# Editing a minibinder against a DUF2188 domain-containing protein

The target was a DUF2188 domain-containing protein from the Rhizobium/Agrobacterium group.

Target sequence: MPRAFTSISIFAFDLDDRGQPVRAWKTVYDGGEAEAVEEAKAAARSHAGALVVKREGHPVVGEEGDPIVVFQSGKIGDFD

Starting binder: MSEEELARAIRRMIRRLMRSYYELLVALRLAGIASEEELEEMWDGFSDEMEELERRVEERRRAAQ

Predicted complex (target, then binder):
């Protein structure tokens, strides 16, 4: 049975001069998924948008799997 | 530090170690230093140890309630 590593990332977005969402910051979250969502909700109060993404990976495969959006709020831009 | 804070800190450290080890194994694969079989064994063994530590942390947390 393959063992996967699950990574969780939080993204915050602000709007540029043309109103397009651009990444304000990204952080790899070393806590649980629920806590990451609470952090993203807090970020959404001071940014144009926030996003929580998780990915599963296995070192034999080498690439992390497709991103799974766990939470999003507001204006979301390119996060990859 | 409270018992809850200590448990959270340890679990965060465990997850951080798992992430670093995962990244190392990916690098070893890309560099051709380790075979797929070696990588599977290394990952499985490390994951087993980390999951056991997480179990112990949870048991201690529950015992403190």
């Amino acid at each position: 049975m393959p063992r996967a590593f699950t990574s969780i990332s939080i993204f915050a977005f602000d709007l540029d001069d043309r109103g397009q969402p651009v990444r304000a910051w990204k952080t790899v979250y070393d806590g649980g998924e629920a806590e990451a969502v609470e952090e993203a909700k807090a970020a959404a109060r001071s940014h144009a948008g926030a996003l929580v993404v998780k990915r599963e990976g296995h070192p034999v495969v080498g690439e992390e799997g497709d991103p799974i959006v766990v939470f999003q709020s507001g204006k979301i831009g390119d996060f990859d | 530090m409270s018992e809850e804070e200590l448990a959270r800190a340890i679990r965060r450290m465990i997850r951080r170690l798992m992430r670093s080890y995962y990244e190392l194994l990916v690098a070893l694969r890309l560099a051709g230093i380790a075979s797929e079989e070696e990588l599977e064994e290394m990952w499985d063994g490390f994951s087993d140890e980390m999951e056991e530590l997480e179990r112990r942390v949870e048991e201690r947390r529950r015992a403190a309630q």

Every structure and binding outcome described here came from computation rather than experiment.

1. The first step put tryptophan in place of Ser47, in the binder's second helix. The starting design had no reliable placement on the target, so the serine's contacts were unknown. The predicted consequence for complex formation was a large gain, and the edit was kept. Trp47 lay against target Arg3, Ala4 and Phe5, probably offering them a broad surface that serine could not.

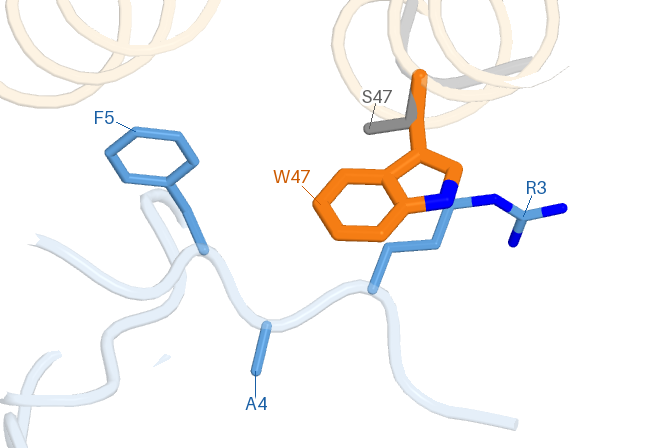
Tryptophan in place of Ser47 beside target Arg3, Ala4 and Phe5, with the old side chain gray, the new one orange and target residues blue. In every panel, a dashed line is a polar contact in that particular model; only those that persist from model to model count as bonds in the text.

2. Asparagine went in place of binder Arg16, a first-helix residue salt-bridged to target Asp30, and tyrosine in place of Trp43, which touched target Phe5, His58 and Pro59 and hydrogen-bonded to the Arg3 backbone. The bottom line was far poorer predicted binding. No dependable complex emerged. Losing the charge, shrinking the ring or both could have been responsible.

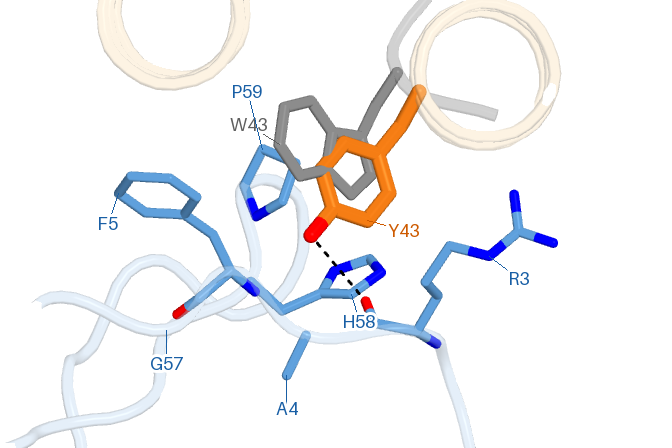
Tyrosine in place of Trp43, with target Arg3, Phe5, His58 and Pro59.

3. This step tried tyrosine in place of Asp44, which formed a salt bridge from the binder's second helix to target Arg3. Per the model, the edit probably lowered affinity. Tyrosine still rested against Arg3, and binder Glu40 gained contact with target Val60, but the added packing apparently could not replace the charge pair.

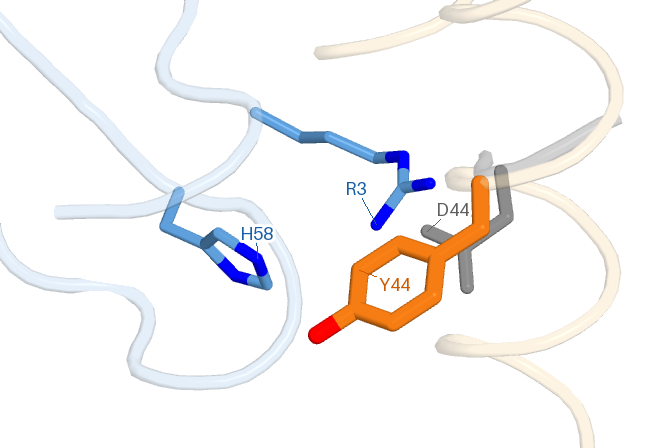
Tyrosine in place of Asp44, with target Arg3 and His58.

4. The binder received serine in place of Arg12, tryptophan in place of Glu40 and asparagine in place of Asp48. Arg12 had hydrogen-bonded to target Tyr29 and touched Asp30, Glu40 had grazed target His58 and Val60, and Asp48 had salt-bridged target Arg3. Modelled binding after these edits deteriorated. Trp40 lay against target His58, Val60 and Val61, but Ser12 scarcely reached Asp30, Asn48 held Arg3 by a hydrogen bond only, and binder Trp47 left target Phe5. The losses seemed to outweigh the new packing.

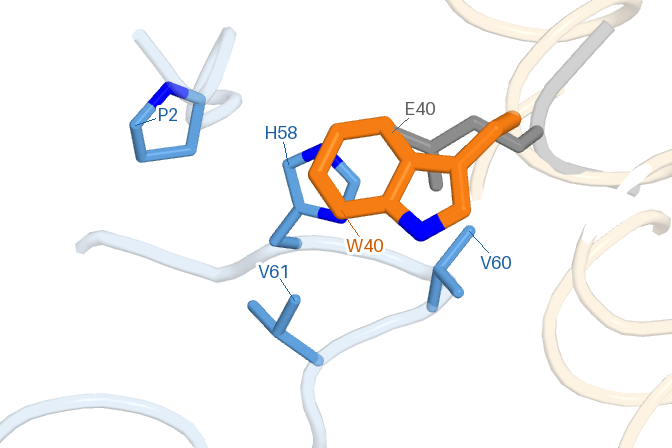
Tryptophan in place of Glu40, with target His58, Val60 and Val61.

5. Lysine went in place of both Arg15 and Arg19 in the binder's first helix. Arg15 had touched target Asp30 and Gly31, while Arg19 had lain against target Phe5 and Val28 and salt-bridged Asp30. In silico, affinity declined sharply relative to the best design so far, and the binder had no convincing placement. Since charge was preserved, arginine's reach or its flat guanidinium group probably mattered at one or both sites.

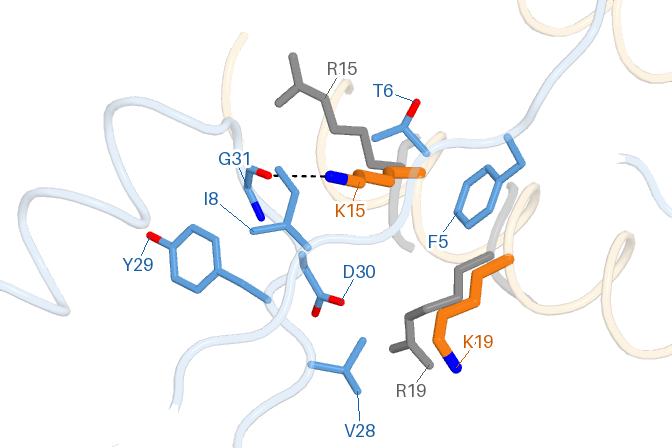
Lysine in place of Arg15 and Arg19, with target Phe5, Val28, Asp30 and Gly31.

6. Next came tyrosine in place of Leu39, a residue of the binder's second helix that only brushed target Val60. Upon this edit, the complex was predicted to form far less readily, with no trustworthy arrangement. So faint a contact did not explain the result, though the larger ring may have disturbed the binder's own packing.

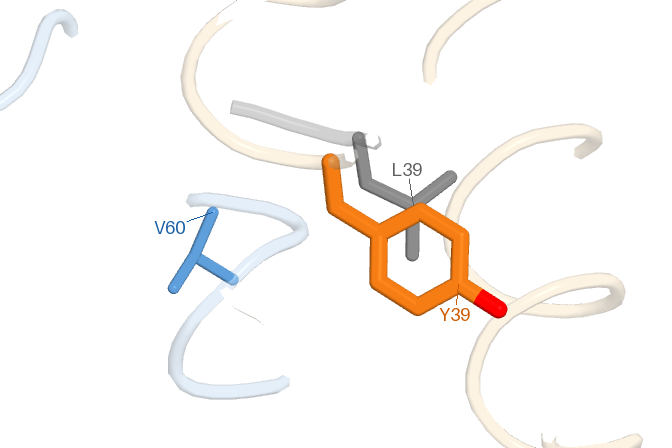
Tyrosine in place of Leu39, with target Val60.

7. Leucine went in place of Tyr22, which reached from the binder's first helix to target Phe5, Gly57, His58 and Pro59. The edit made essentially no difference to predicted complex formation and was not kept. Leucine touched the same residues, suggesting that an aromatic ring was unnecessary here. Binder Arg15 gained contact with target Phe5 and a hydrogen bond to the Asp30 backbone, while binder Val26 left target Pro59.

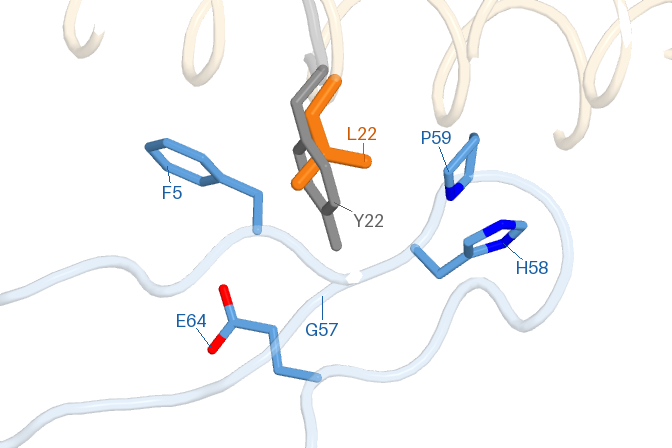
Leucine in place of Tyr22, with target Phe5, Gly57, His58 and Pro59.

8. The binder took methionine in place of Val26, isoleucine in place of Arg29 and phenylalanine in place of Trp47. Val26 had touched target Pro59, Arg29 had hydrogen-bonded to that proline's backbone, and Trp47 had covered target Arg3, Ala4 and Phe5. The upshot was much poorer predicted binding, without a reliable complex. Isoleucine's side chain could not donate a hydrogen bond and phenylalanine offered less surface, but no single edit could be blamed.

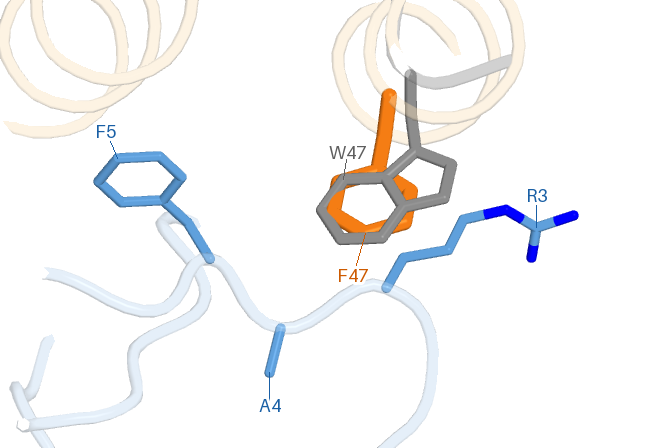
Phenylalanine in place of Trp47, with target Arg3, Ala4 and Phe5.

9. This step put valine in place of binder Arg12, which contacted target Tyr29 and Asp30, and glutamate in place of Arg15, which contacted target Asp30 and Gly31. Computed binding deteriorated greatly, and the binder's placement became uncertain. Removing two positive charges and adding a negative one near Asp30 plausibly weakened attraction and introduced repulsion.

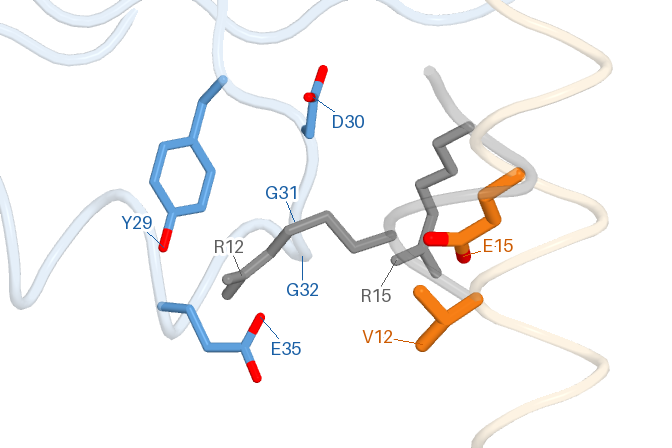
Valine in place of Arg12 and glutamate in place of Arg15, with target Tyr29, Asp30, Gly31 and Glu35.

10. Lysine went in place of binder Leu30, which had no consistent target contact, and arginine in place of Glu40, which grazed target His58 and Val60. In silico, affinity improved over the best design so far, and both edits were carried forward. Neither new side chain made closer contact. Binder Arg15 gained a hydrogen bond to the backbone of target Asp30, while binder Arg12 stopped touching Asp30. These contacts did not clearly explain the gain, but added positive charge may have suited the acidic target.

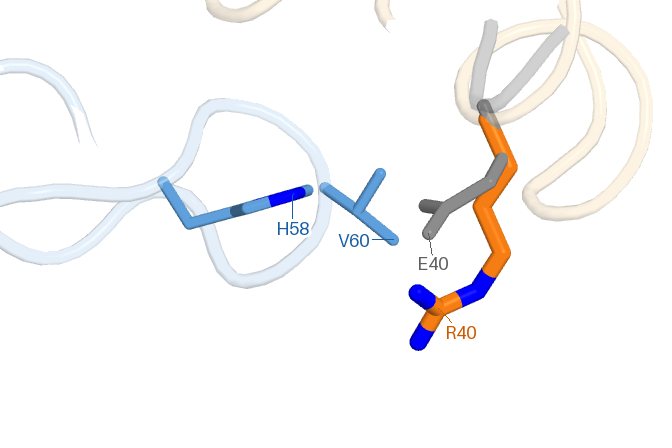
Arginine in place of Glu40, with target His58 and Val60.

11. Alanine went in place of binder Arg12, which by now hydrogen-bonded to target Tyr29, touched Gly31 and salt-bridged Glu35. Upon this edit, the modelled complex formed less readily. Alanine only skimmed target Asp30, and binder Arg15 lost its hydrogen bond to that residue's backbone. Position 12 appeared to need a long, positive side chain to reach its partners.

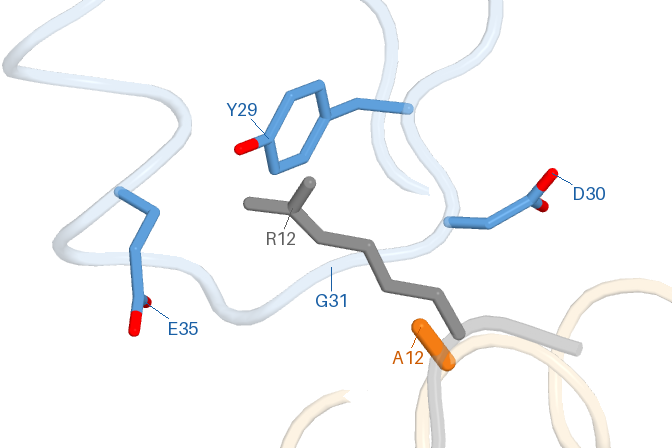
Alanine in place of Arg12, with target Tyr29, Asp30, Gly31 and Glu35.

12. The binder received lysine in place of Met18, leucine in place of Tyr22 and proline in place of Glu36. Met18 had touched target Phe5, Tyr22 had met target Phe5 and Gly57 through Pro59, and Glu36 had rested on target Val60. The predicted consequence was a large loss, leaving no dependable complex. Proline, lacking a backbone amide hydrogen, may have distorted the second helix, although it was not tested alone.

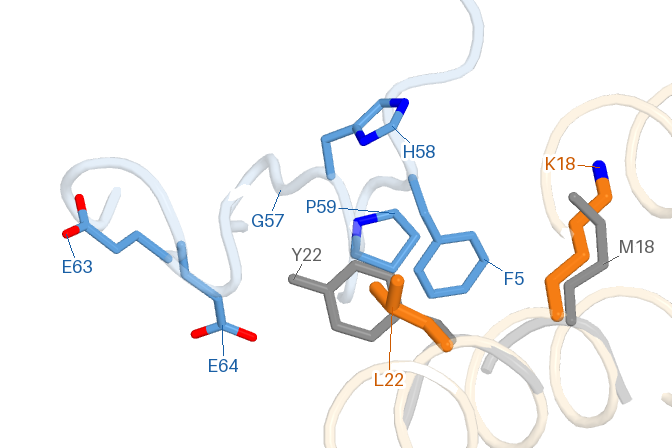
Leucine in place of Tyr22 and lysine in place of Met18, overlaid on the earlier design's pose, with target Phe5, Gly57, His58 and Pro59.

13. Tyrosine went in place of binder Trp47, which covered target Arg3, Ala4 and Phe5, and glutamine in place of Asp48, which salt-bridged target Arg3. The bottom line was poorer predicted binding. Both new residues touched Arg3, and tyrosine hydrogen-bonded to the Ala4 backbone. However, position 47 no longer reached Phe5 and the salt bridge was gone, either of which could have accounted for the decline.

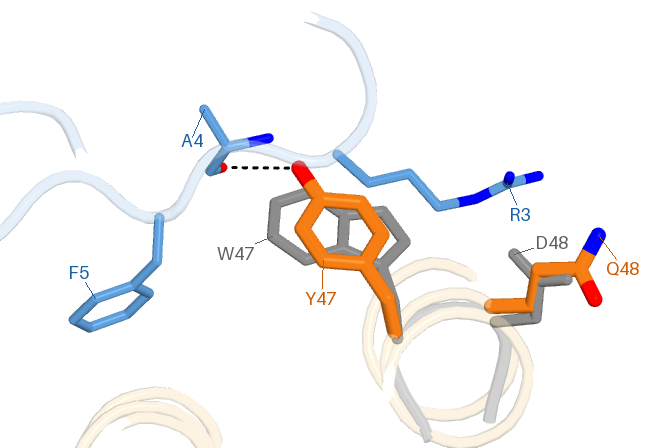
Tyrosine in place of Trp47 and glutamine in place of Asp48, with target Arg3, Ala4 and Phe5.

14. This step paired alanine in place of binder Glu3, which had no lasting target contact, with leucine in place of Tyr22, which met target Phe5 and Gly57 through Pro59. Per the model, the edits probably did not alter affinity, and they were dropped. Leucine again preserved tyrosine's contacts. Binder Arg29 and Lys30 gained salt bridges to target Glu63, and binder Arg12 touched target Asp30. Perhaps offsetting this, binder Val26 and Arg29 left target Pro59 and Val60, respectively.

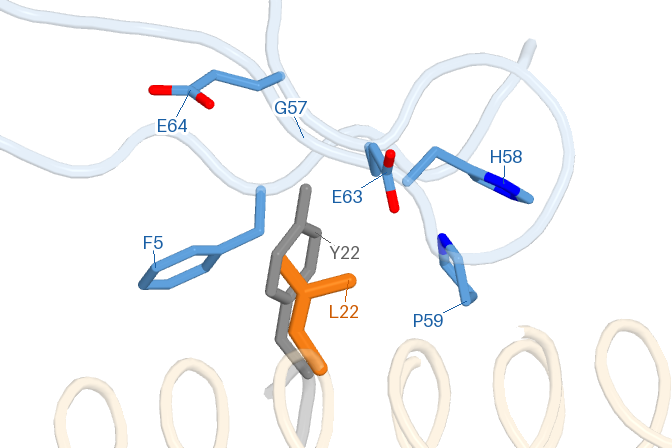
Leucine in place of Tyr22, with target Phe5, Gly57, His58, Pro59 and Glu63.

15. Alanine went in place of Ile10, in the binder's first helix, and leucine in place of Ile33, in its loop. Neither isoleucine had steadily touched the target. Predicted binding remained comparable, and the edits were not kept. The replacements made no steady contact either, which probably explained the result.

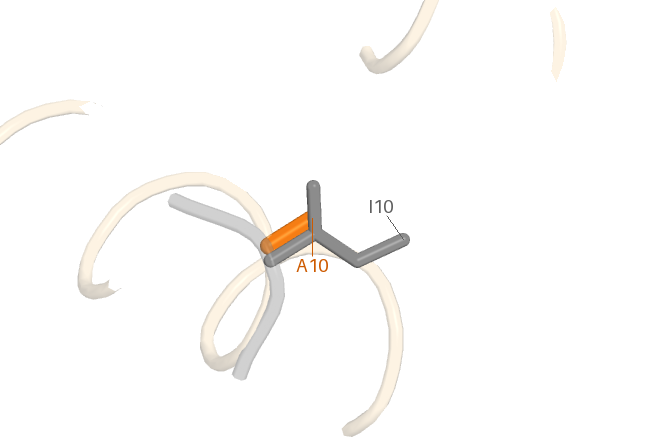
Alanine in place of Ile10, with no target residue near enough to draw.

16. The binder took alanine in place of Ile10, lysine in place of Met18 and leucine in place of Tyr22. Ile10 had lain off the interface, Met18 against target Phe5, and Tyr22 against target Phe5 and Gly57 through Pro59. In silico, affinity improved over the best design so far, and all three edits were kept. Contacts at the edited positions were unchanged. Binder Arg15 gained contact with target Phe5 and a hydrogen bond to the Gly31 backbone, while binder Arg29 left target Val60. A better-seated Arg15 may have helped, but no edit could be credited alone. Since Lys18 and Leu22 also appeared in step 12, proline became the likelier cause of that loss.

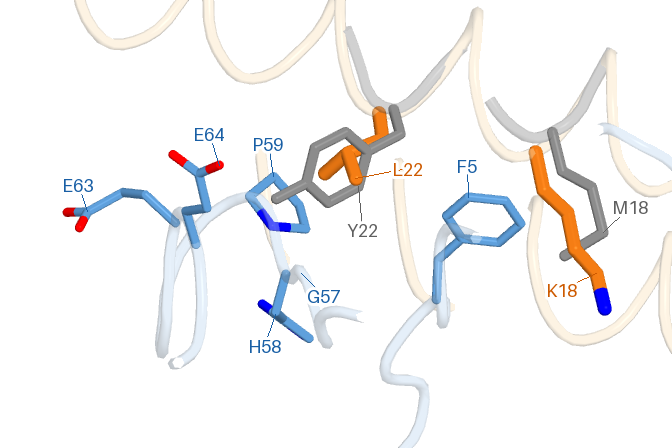
Leucine in place of Tyr22 and lysine in place of Met18, with target Phe5, Gly57, His58 and Pro59.

The best design overall came from step 16 and was predicted to bind far better than the start, with a confidently modelled interface. Its new residues were Ala10, Lys18, Leu22, Lys30, Arg40 and Trp47.

Final binder: MSEEELARAARRMIRRLKRSYLELLVALRKAGIASEEELREMWDGFWDEMEELERRVEERRRAAQ

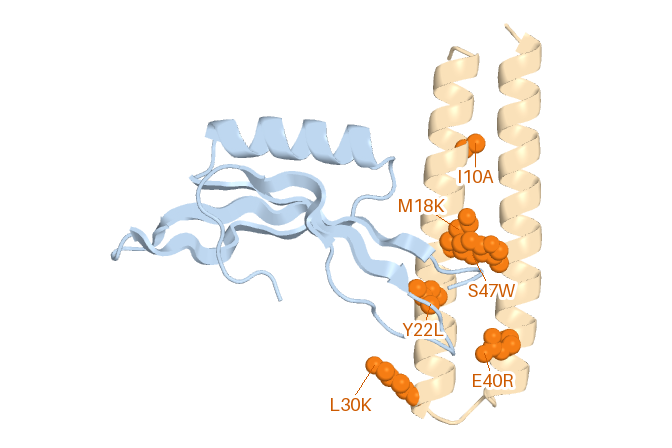
The final complex, with the target pale blue, the binder pale orange and side chains that differ from the start as orange spheres.

The predictions favored broad, nonpolar cover for target Phe5 and its neighbors: tryptophan at binder position 47, probably also at 43, and leucine or tyrosine at 22. They favored binder arginines at 12, 15, 16 and 19, facing the region of target Asp30 and Glu35, and binder aspartates at 44 and 48, facing target Arg3. Of these charged positions, only 12 and 44 were tested alone. In the final model, binder Arg8 and Arg29 added salt bridges to target Glu35 and Glu63, respectively. The predictions argued against giving up charge pairs for packing, treating lysine as interchangeable with arginine, placing tyrosine at binder position 39 and, less certainly, shrinking either tryptophan or placing proline at 36.